We began with a helical minibinder of 68 residues, lying against a DUF6924 domain-containing protein from Aeromicrobium. Every structure and binding outcome here came from computation, and none was measured in an experiment.

The starting design was: FEEDVRKIVILLKSNGVKEHADKVEAKAEAGGTIEEVIALAEEALADNPDDFNLQYQLKNLLKKIRAQ

The target sequence was: MFEFPEGATPLVRTWFGDHAAWQAVLAEVVTRAQERDEFAYVETVDDPTLATLSLAELAALHPSPTGLSLVIVADQHAMTESGLPLLLLRADGTVPPEQMRVEAEHVAIVEINVAQLANLDWEDFAGRVDPDGVFRGFR

Structure prediction before any mutation:
Amino acid sequence: MFEFPEGATPLVRTWFGDHAAWQAVLAEVVTRAQERDEFAYVETVDDPTLATLSLAELAALHPSPTGLSLVIVADQHAMTESGLPLLLLRADGTVPPEQMRVEAEHVAIVEINVAQLANLDWEDFAGRVDPDGVFRGFR
Amino acid sequence: FEEDVRKIVILLKSNGVKEHADKVEAKAEAGGTIEEVIALAEEALADNPDDFNLQYQLKNLLKKIRAQ
Repeated sequence: MFEFPEGATPLVRTWFGDHAAWQAVLAEVVTRAQERDEFAYVETVDDPTLATLSLAELAALHPSPTGLSLVIVADQHAMTESGLPLLLLRADGTVPPEQMRVEAEHVAIVEINVAQLANLDWEDFAGRVDPDGVFRGFR
Repeated sequence: FEEDVRKIVILLKSNGVKEHADKVEAKAEAGGTIEEVIALAEEALADNPDDFNLQYQLKNLLKKIRAQ
């Protein structure tokens, strides 16, 4: 049963081949955010039954889809590549969902601006990805 | 007013400048104006000129607040 707190951004694990990599994702995205900012809110989902969902199905897990809503996916690529480049899905009801990669240490910045504050938007981050398609902070 | 202060405080905290966030909160609780709150937030920009994440985020937020 997938019940998220209102306003929380789901962080969904979809690859179960390396639990230590999952712990590294949690350290970067959840633990660091909680230590510094009680307002940047991410809710983790560690349920193997979700490993087979399509991106559209994953984006649909968001309880309140809007143009501000995100779903964060920890897939095999994110958990095996340097920097833990998590897959962010724009959960606004479009099919297929827009997506971008964000290194784990910068996910909180994207989430807080897009999903919580409506300050910088999806396009502000998606337009600033590196040539390999990964957002690695403002420079 | 209350929403704008909340956004400023959240953004300052999330970018590691908690002392500035505390000052903004205290000013708002003491009945300060939006202009006074913005001035305190701008101190964080001045104190952290090389923090590009903070610069991009906070400048944009203050621009939006001023445009209201």

The binder met the target through its first and fourth helices. On helix 1, K7, I10 and L11 gathered around target L117, with K7 hydrogen-bonded to its backbone and I10 also reaching target I112.

On helix 4, F52 lay against target F138 and R139. Binder N53 touched target I109 and F138 and hydrogen-bonded to the F138 backbone, while binder Y56 rested on target F138 and R128 and hydrogen-bonded to the arginine. Farther along, binder Q57, N60, L61 and K64 formed a hydrogen-bond network with target N113, A118 and N119. Each trial edited the best design so far, which I'll call the template.

Trial 1 made the edit I10N, and predicted binding stayed about where it was. The isoleucine had touched target I112 and L117, whereas the polar asparagine leaned on target F39. The new contact may have offset the lost ones. The starting design remained the template.

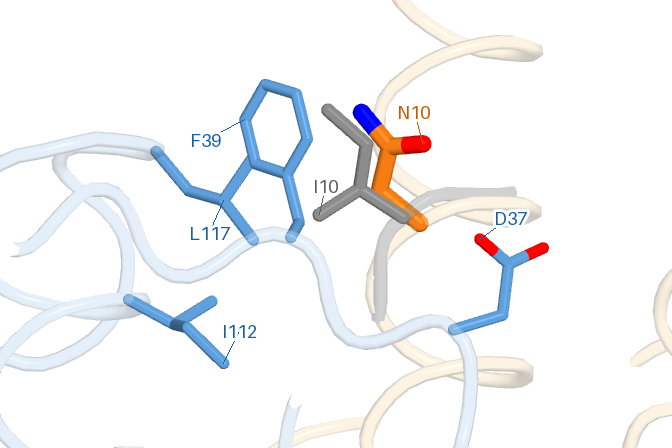
Binder edit I10N, with the old side chain in gray, the new one in orange, and target D37, F39, I112 and L117 in blue. These views use one predicted model apiece and draw its polar contacts as dashes; the text goes by what most predictions agree on, which may be fewer bonds.

Under Y56F, in trial 2, the modelled interface became stronger. Removing the hydroxyl ended the hydrogen bond to target R128, but the ring still lay against target R128 and F138. Presumably that packing was what mattered, and the hydroxyl did not repay the cost of leaving water. The edit was carried forward, and in the new template binder I10 rested on target F39 and L117.

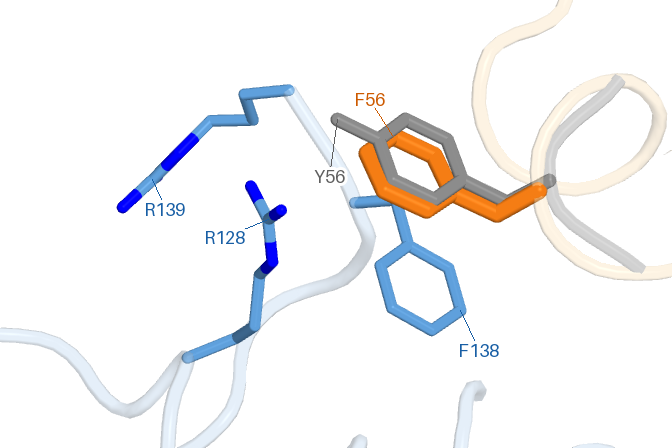
Binder edit Y56F beside target R128, F138 and R139.

Trial 3, I10L with N53D, was a predicted setback. The leucine kept target F39 and L117 and added the target's aromatic F2, F4 and Y41. The aspartate, like the asparagine, touched target I109 and F138 and bonded to the F138 backbone. These contacts did not explain the decline, and neither edit could be singled out.

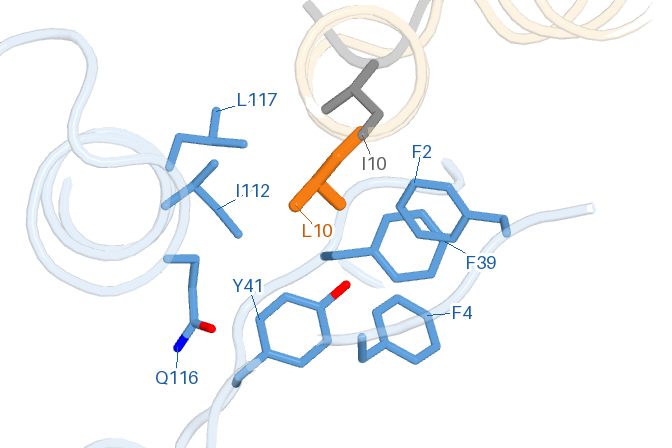
Binder edit I10L among target F2, F4, F39, Y41 and L117.

When trial 4 combined I10F and K13I, computed binding went down. The phenylalanine added target Y41 and I112 to the existing contacts. Binder K13 had only grazed target R36 and F39, and isoleucine there grazed target R36 and D37. The ring may have been too bulky, or the lysine's charge may have been useful near the target's acidic loop.

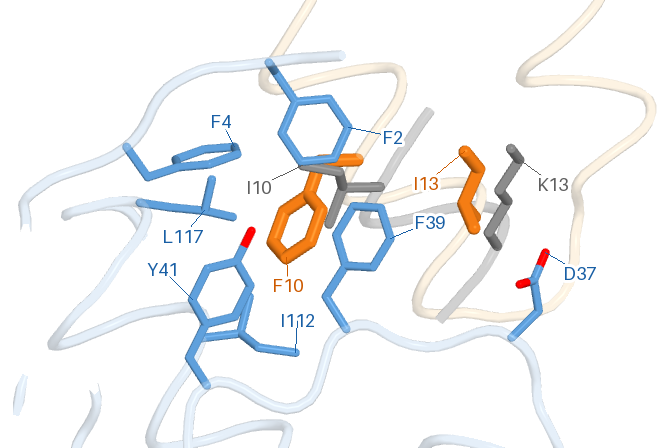
Binder edits I10F and K13I, with target D37, F39, Y41, I112 and L117.

Under I10L and K64M, in trial 5, the predicted interface grew weaker. The leucine added a contact with target I112. Methionine touched target N119 but could not replace the lysine's hydrogen bonds to the backbone of target A118 and N119, and binder K7 also lost its bond to target L117. The missing polar contacts were a plausible cause, although the edits were not separated.

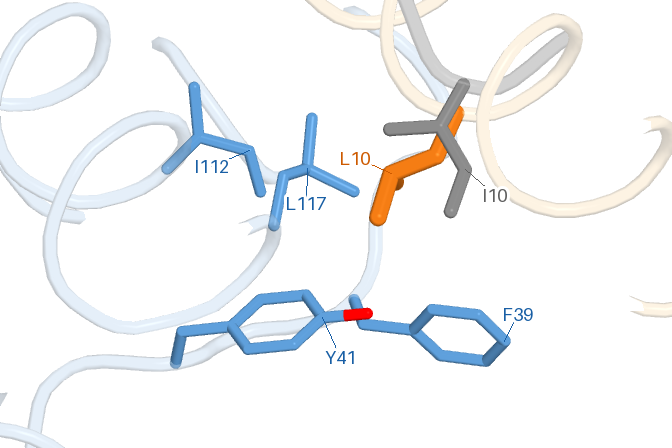
Binder edit I10L beside target F39, Y41, I112 and L117.

In trial 6, F52L was a step back in the predictions. Leucine touched target F138 and R139, just as phenylalanine had, so the partners alone gave no explanation. A flat aromatic face may simply fit a neighboring ring and an arginine better than a branched aliphatic side chain does.

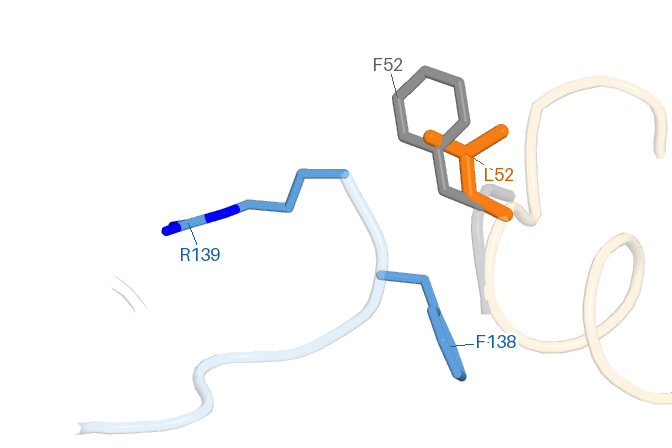
Binder edit F52L next to target F138 and R139.

Trial 7 brought L11I and K13A, and predicted binding went up. Isoleucine kept the leucine's contact with target L117. Alanine settled against target F39, where the long lysine had only brushed target F39 and R36. The smaller residue may have let helix 1 sit more snugly, but the gain belonged to the pair, and both edits joined Y56F in the template.

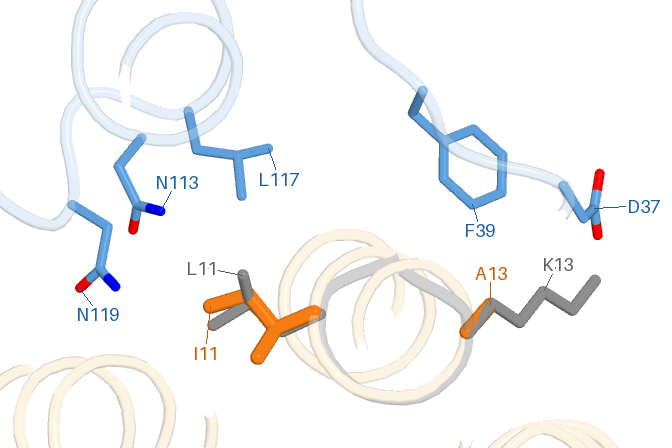
Binder edits L11I and K13A, with target D37, F39, N113, L117 and N119.

Under I10V, in trial 8, the modelled interface was neither clearly stronger nor clearly weaker. Valine is a carbon smaller than isoleucine but also branches next to the backbone, and it still reached target F39 and L117. That similar shape was apparently enough. The template kept its isoleucine.

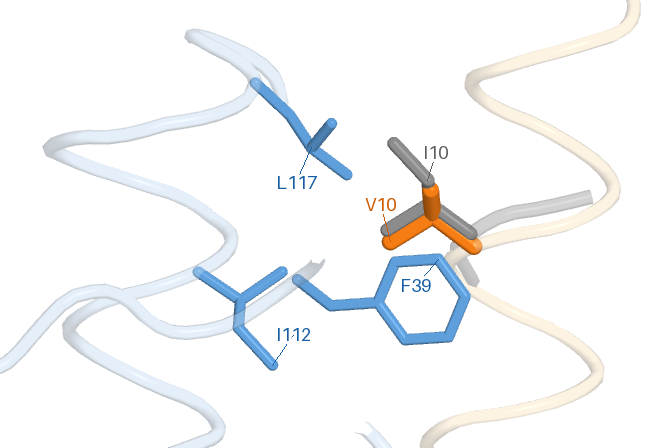
Binder edit I10V near target F39, I112 and L117.

Trial 9, I10Y with K64V, was a large predicted setback. The binder could no longer be placed reliably, so there were no new contacts to trust. Tyrosine added bulk where isoleucine had met target F39 and L117, and valine lacked the amino group that had bonded to the backbone of target A118 and N119. Either could have contributed.

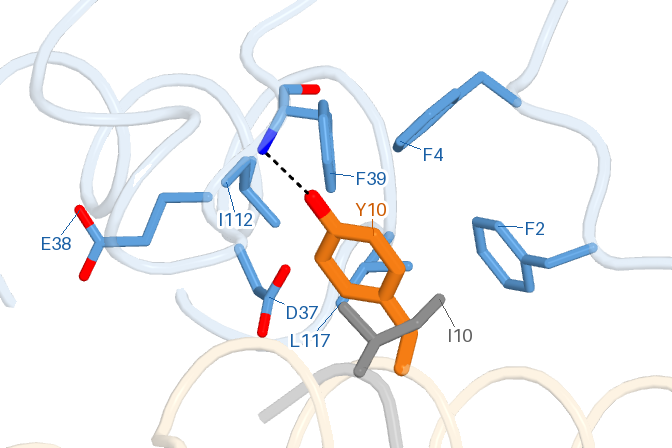
Binder edit I10Y, with target F2, F4, F39, I112 and L117.

With K7L and K64E, in trial 10, computed binding fell sharply, and again the binder's position was uncertain. The lysines had hydrogen-bonded to the target backbone along L117, A118 and N119. Neither leucine nor a charged glutamate can donate such a bond from its side chain, so the pair probably loosened the hold on that stretch.

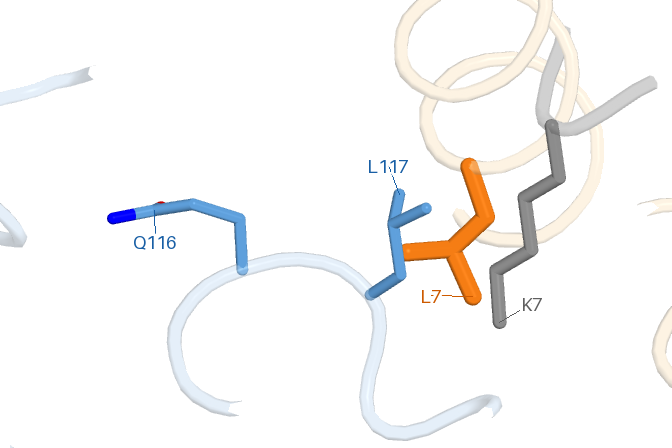
Binder edit K7L beside target Q116 and L117.

Under N53R, in trial 11, the predicted interface became much weaker. Arginine still touched target I109, but it lost the hydrogen bond to the backbone of target F138 and brought its positive charge close to target R36. Binder F52 also came away from target F138. Repulsion and extra length likely combined to unsettle this end of helix 4.

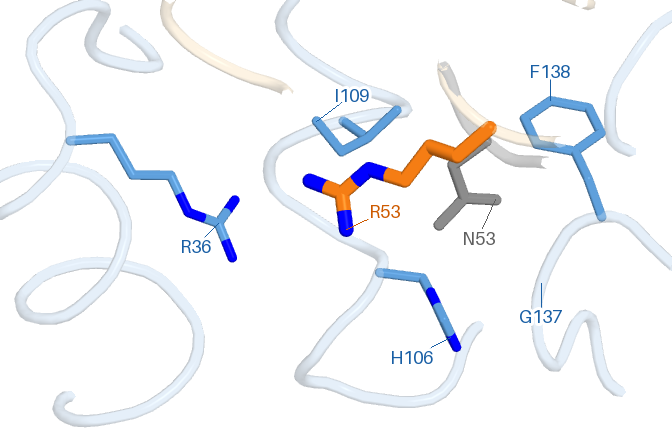
Binder edit N53R among target R36, H106, I109, G137 and F138.

In trial 12, K64V alone was a predicted loss. The lysine's bonds to the backbone of target A118 and N119 disappeared, and the short valine found no lasting contact in their place. The decline was smaller than in trial 9, on the same template, which suggested that I10Y had added to the damage there.

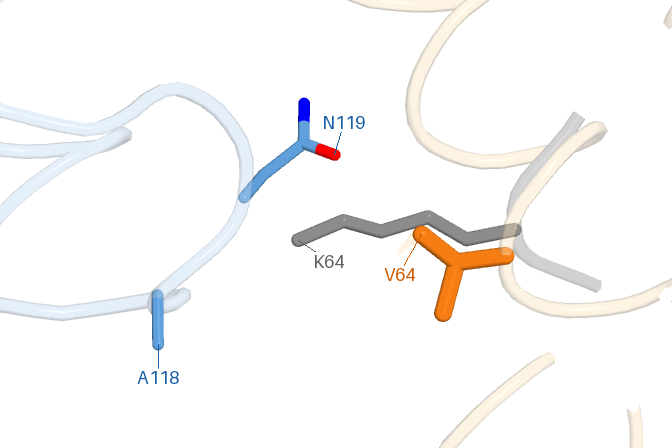
Binder edit K64V next to target A118 and N119.

When trial 13 made R6F and L61V, modelled binding dropped. The phenylalanine lay against target L117, which the arginine had scarcely reached. Valine kept the hydrogen bond from its own backbone to target N119 but lost the leucine's packing on that residue. Its shorter reach, or its poorer fit in a helix, may have mattered, though R6F could also have been responsible.

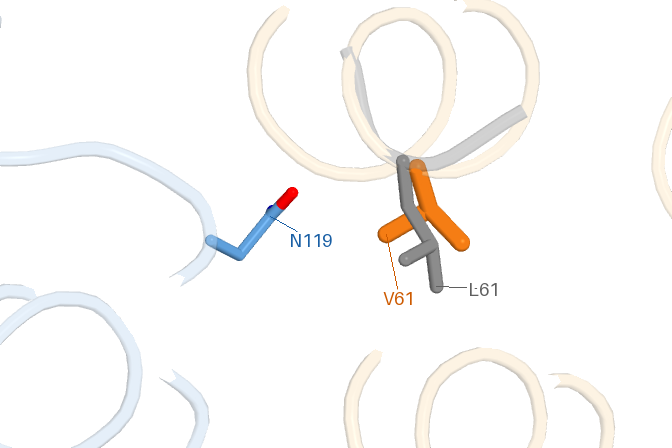
Binder edit L61V beside target N119.

Under S14T and F56V, in trial 14, the computed interface weakened. Threonine, like serine, made only glancing contact with target F39 and I112. At binder position 56, valine kept target F138 but exchanged target R128 for L120. Losing the broad ring against the arginine was a reasonable explanation, although this trial did not isolate it.

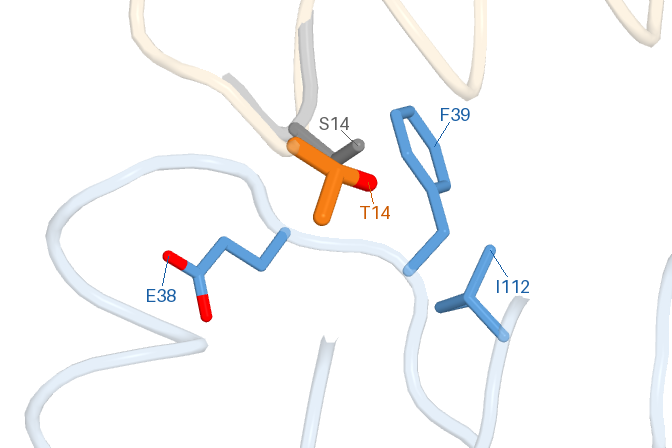
Binder edit S14T near target E38, F39 and I112.

Trial 15, I10E with Q57Y, was a severe setback in the predictions and yielded no dependable binding arrangement. Glutamate put a charge where isoleucine had met the target's nonpolar F39 and L117. Tyrosine put a large ring where glutamine had hydrogen-bonded to target N113 and nestled against target L120. Either mismatch might have disrupted the fit.

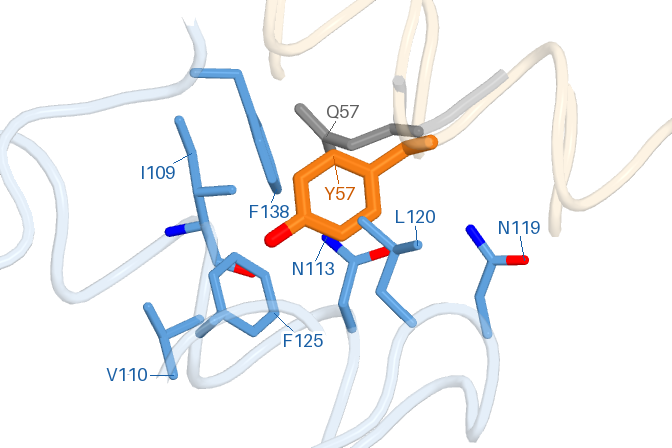
Binder edit Q57Y, with the variant laid onto the template's pose, among target I109, N113, N119, L120 and F138.

With I10M, in trial 16, predicted binding went down. Methionine touched target F39 and L117, as isoleucine had, so the contacts did not account for the result. One possibility was that its flexible, unbranched chain cost more to hold in place.

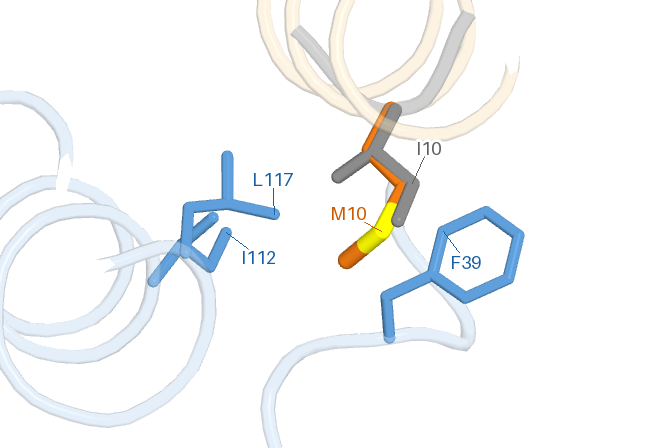
Binder edit I10M beside target F39, I112 and L117.

Under F1M and N53D, in trial 17, the modelled interface became stronger, and both edits entered the template. Binder position 1 made no persistent target contact before or after. The aspartate kept target I109 and the bond to the backbone of target F138, and added packing against F138. Its negative charge may also have suited nearby target R36, consistent with the result for N53R. Still, N53D was never tried alone, and alongside I10L it had been part of a predicted loss.

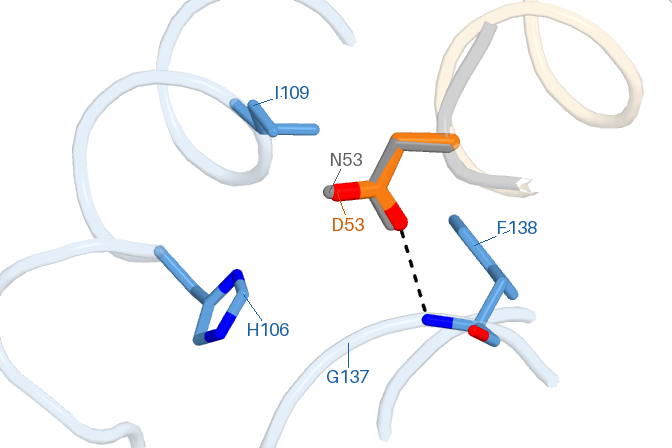
Binder edit N53D among target H106, I109, G137 and F138.

Trial 18, I10P with D53S, was a large predicted setback. Proline kept target L117 but lost target F39, while serine only skimmed target I109 and F138 and lacked the backbone bond. Elsewhere, binder K7 gained a bond to the backbone of target A118, binder I11 reached target N119, and binder S14 met target I112, but binder L61 lost its bond and packing with target N119. Proline may have distorted helix 1, and serine may have been too short to secure helix 4.

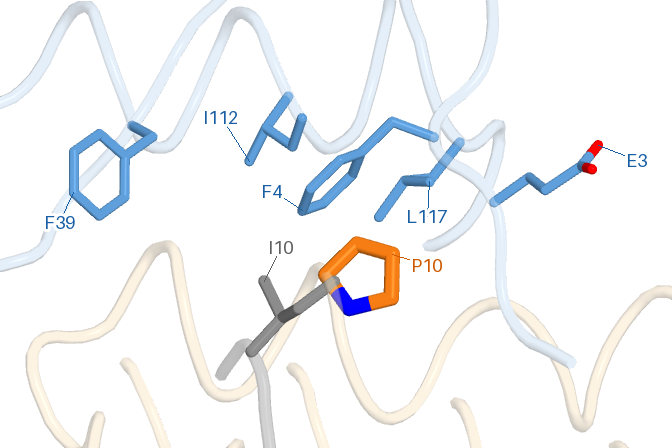
Binder edit I10P, with target E3, F4, F39, I112 and L117.

The best design overall was therefore the one from trial 17, carrying F1M, L11I, K13A, N53D and Y56F. It was predicted to bind far better than the starting design, and its interface was modelled with confidence.

Its sequence was: MEEDVRKIVIILASNGVKEHADKVEAKAEAGGTIEEVIALAEEALADNPDDFDLQFQLKNLLKKIRAQ

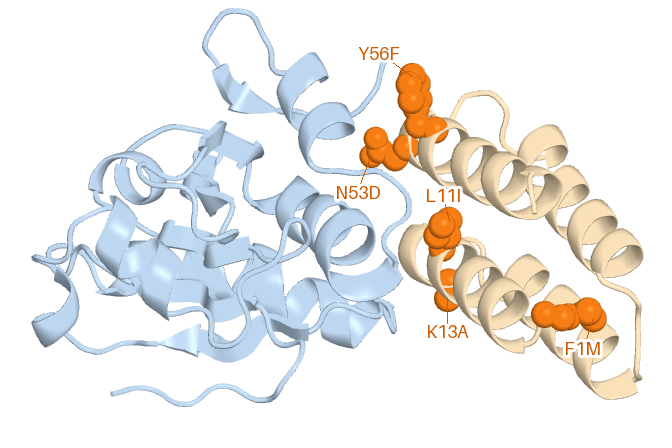
The whole final complex, with the target in pale blue, the binder in pale orange, and the side chains that differ from the start as orange spheres.

So what did this target want from a binder? Along the target stretch from N113 to L120, the predictions favored hydrogen bonds supported by nonpolar packing. Binder K7 and K64 reached the target backbone, binder Q57 and N60 offered amides to target N113 and N119, and binder I11 and L61 supplied packing. Of these, K64 had the clearest individual support, while N60 was never edited.

Around target F138, they favored phenylalanine at binder positions 52 and 56, with aspartate or asparagine at 53 to bond to the target backbone. Near target F39 and L117, they favored a compact residue at binder position 10, where isoleucine, valine and asparagine fared about equally. Beside it, isoleucine at 11 and alanine at 13 were favored as a pair.

The predictions argued against a long, positive side chain near target R36, against trading the binder's interface rings for aliphatic groups, and against removing the lysines that bonded to the target backbone. They also disfavored methionine at binder position 10, as well as every variant with leucine, an aromatic ring, glutamate or proline there, although those always came with a second edit.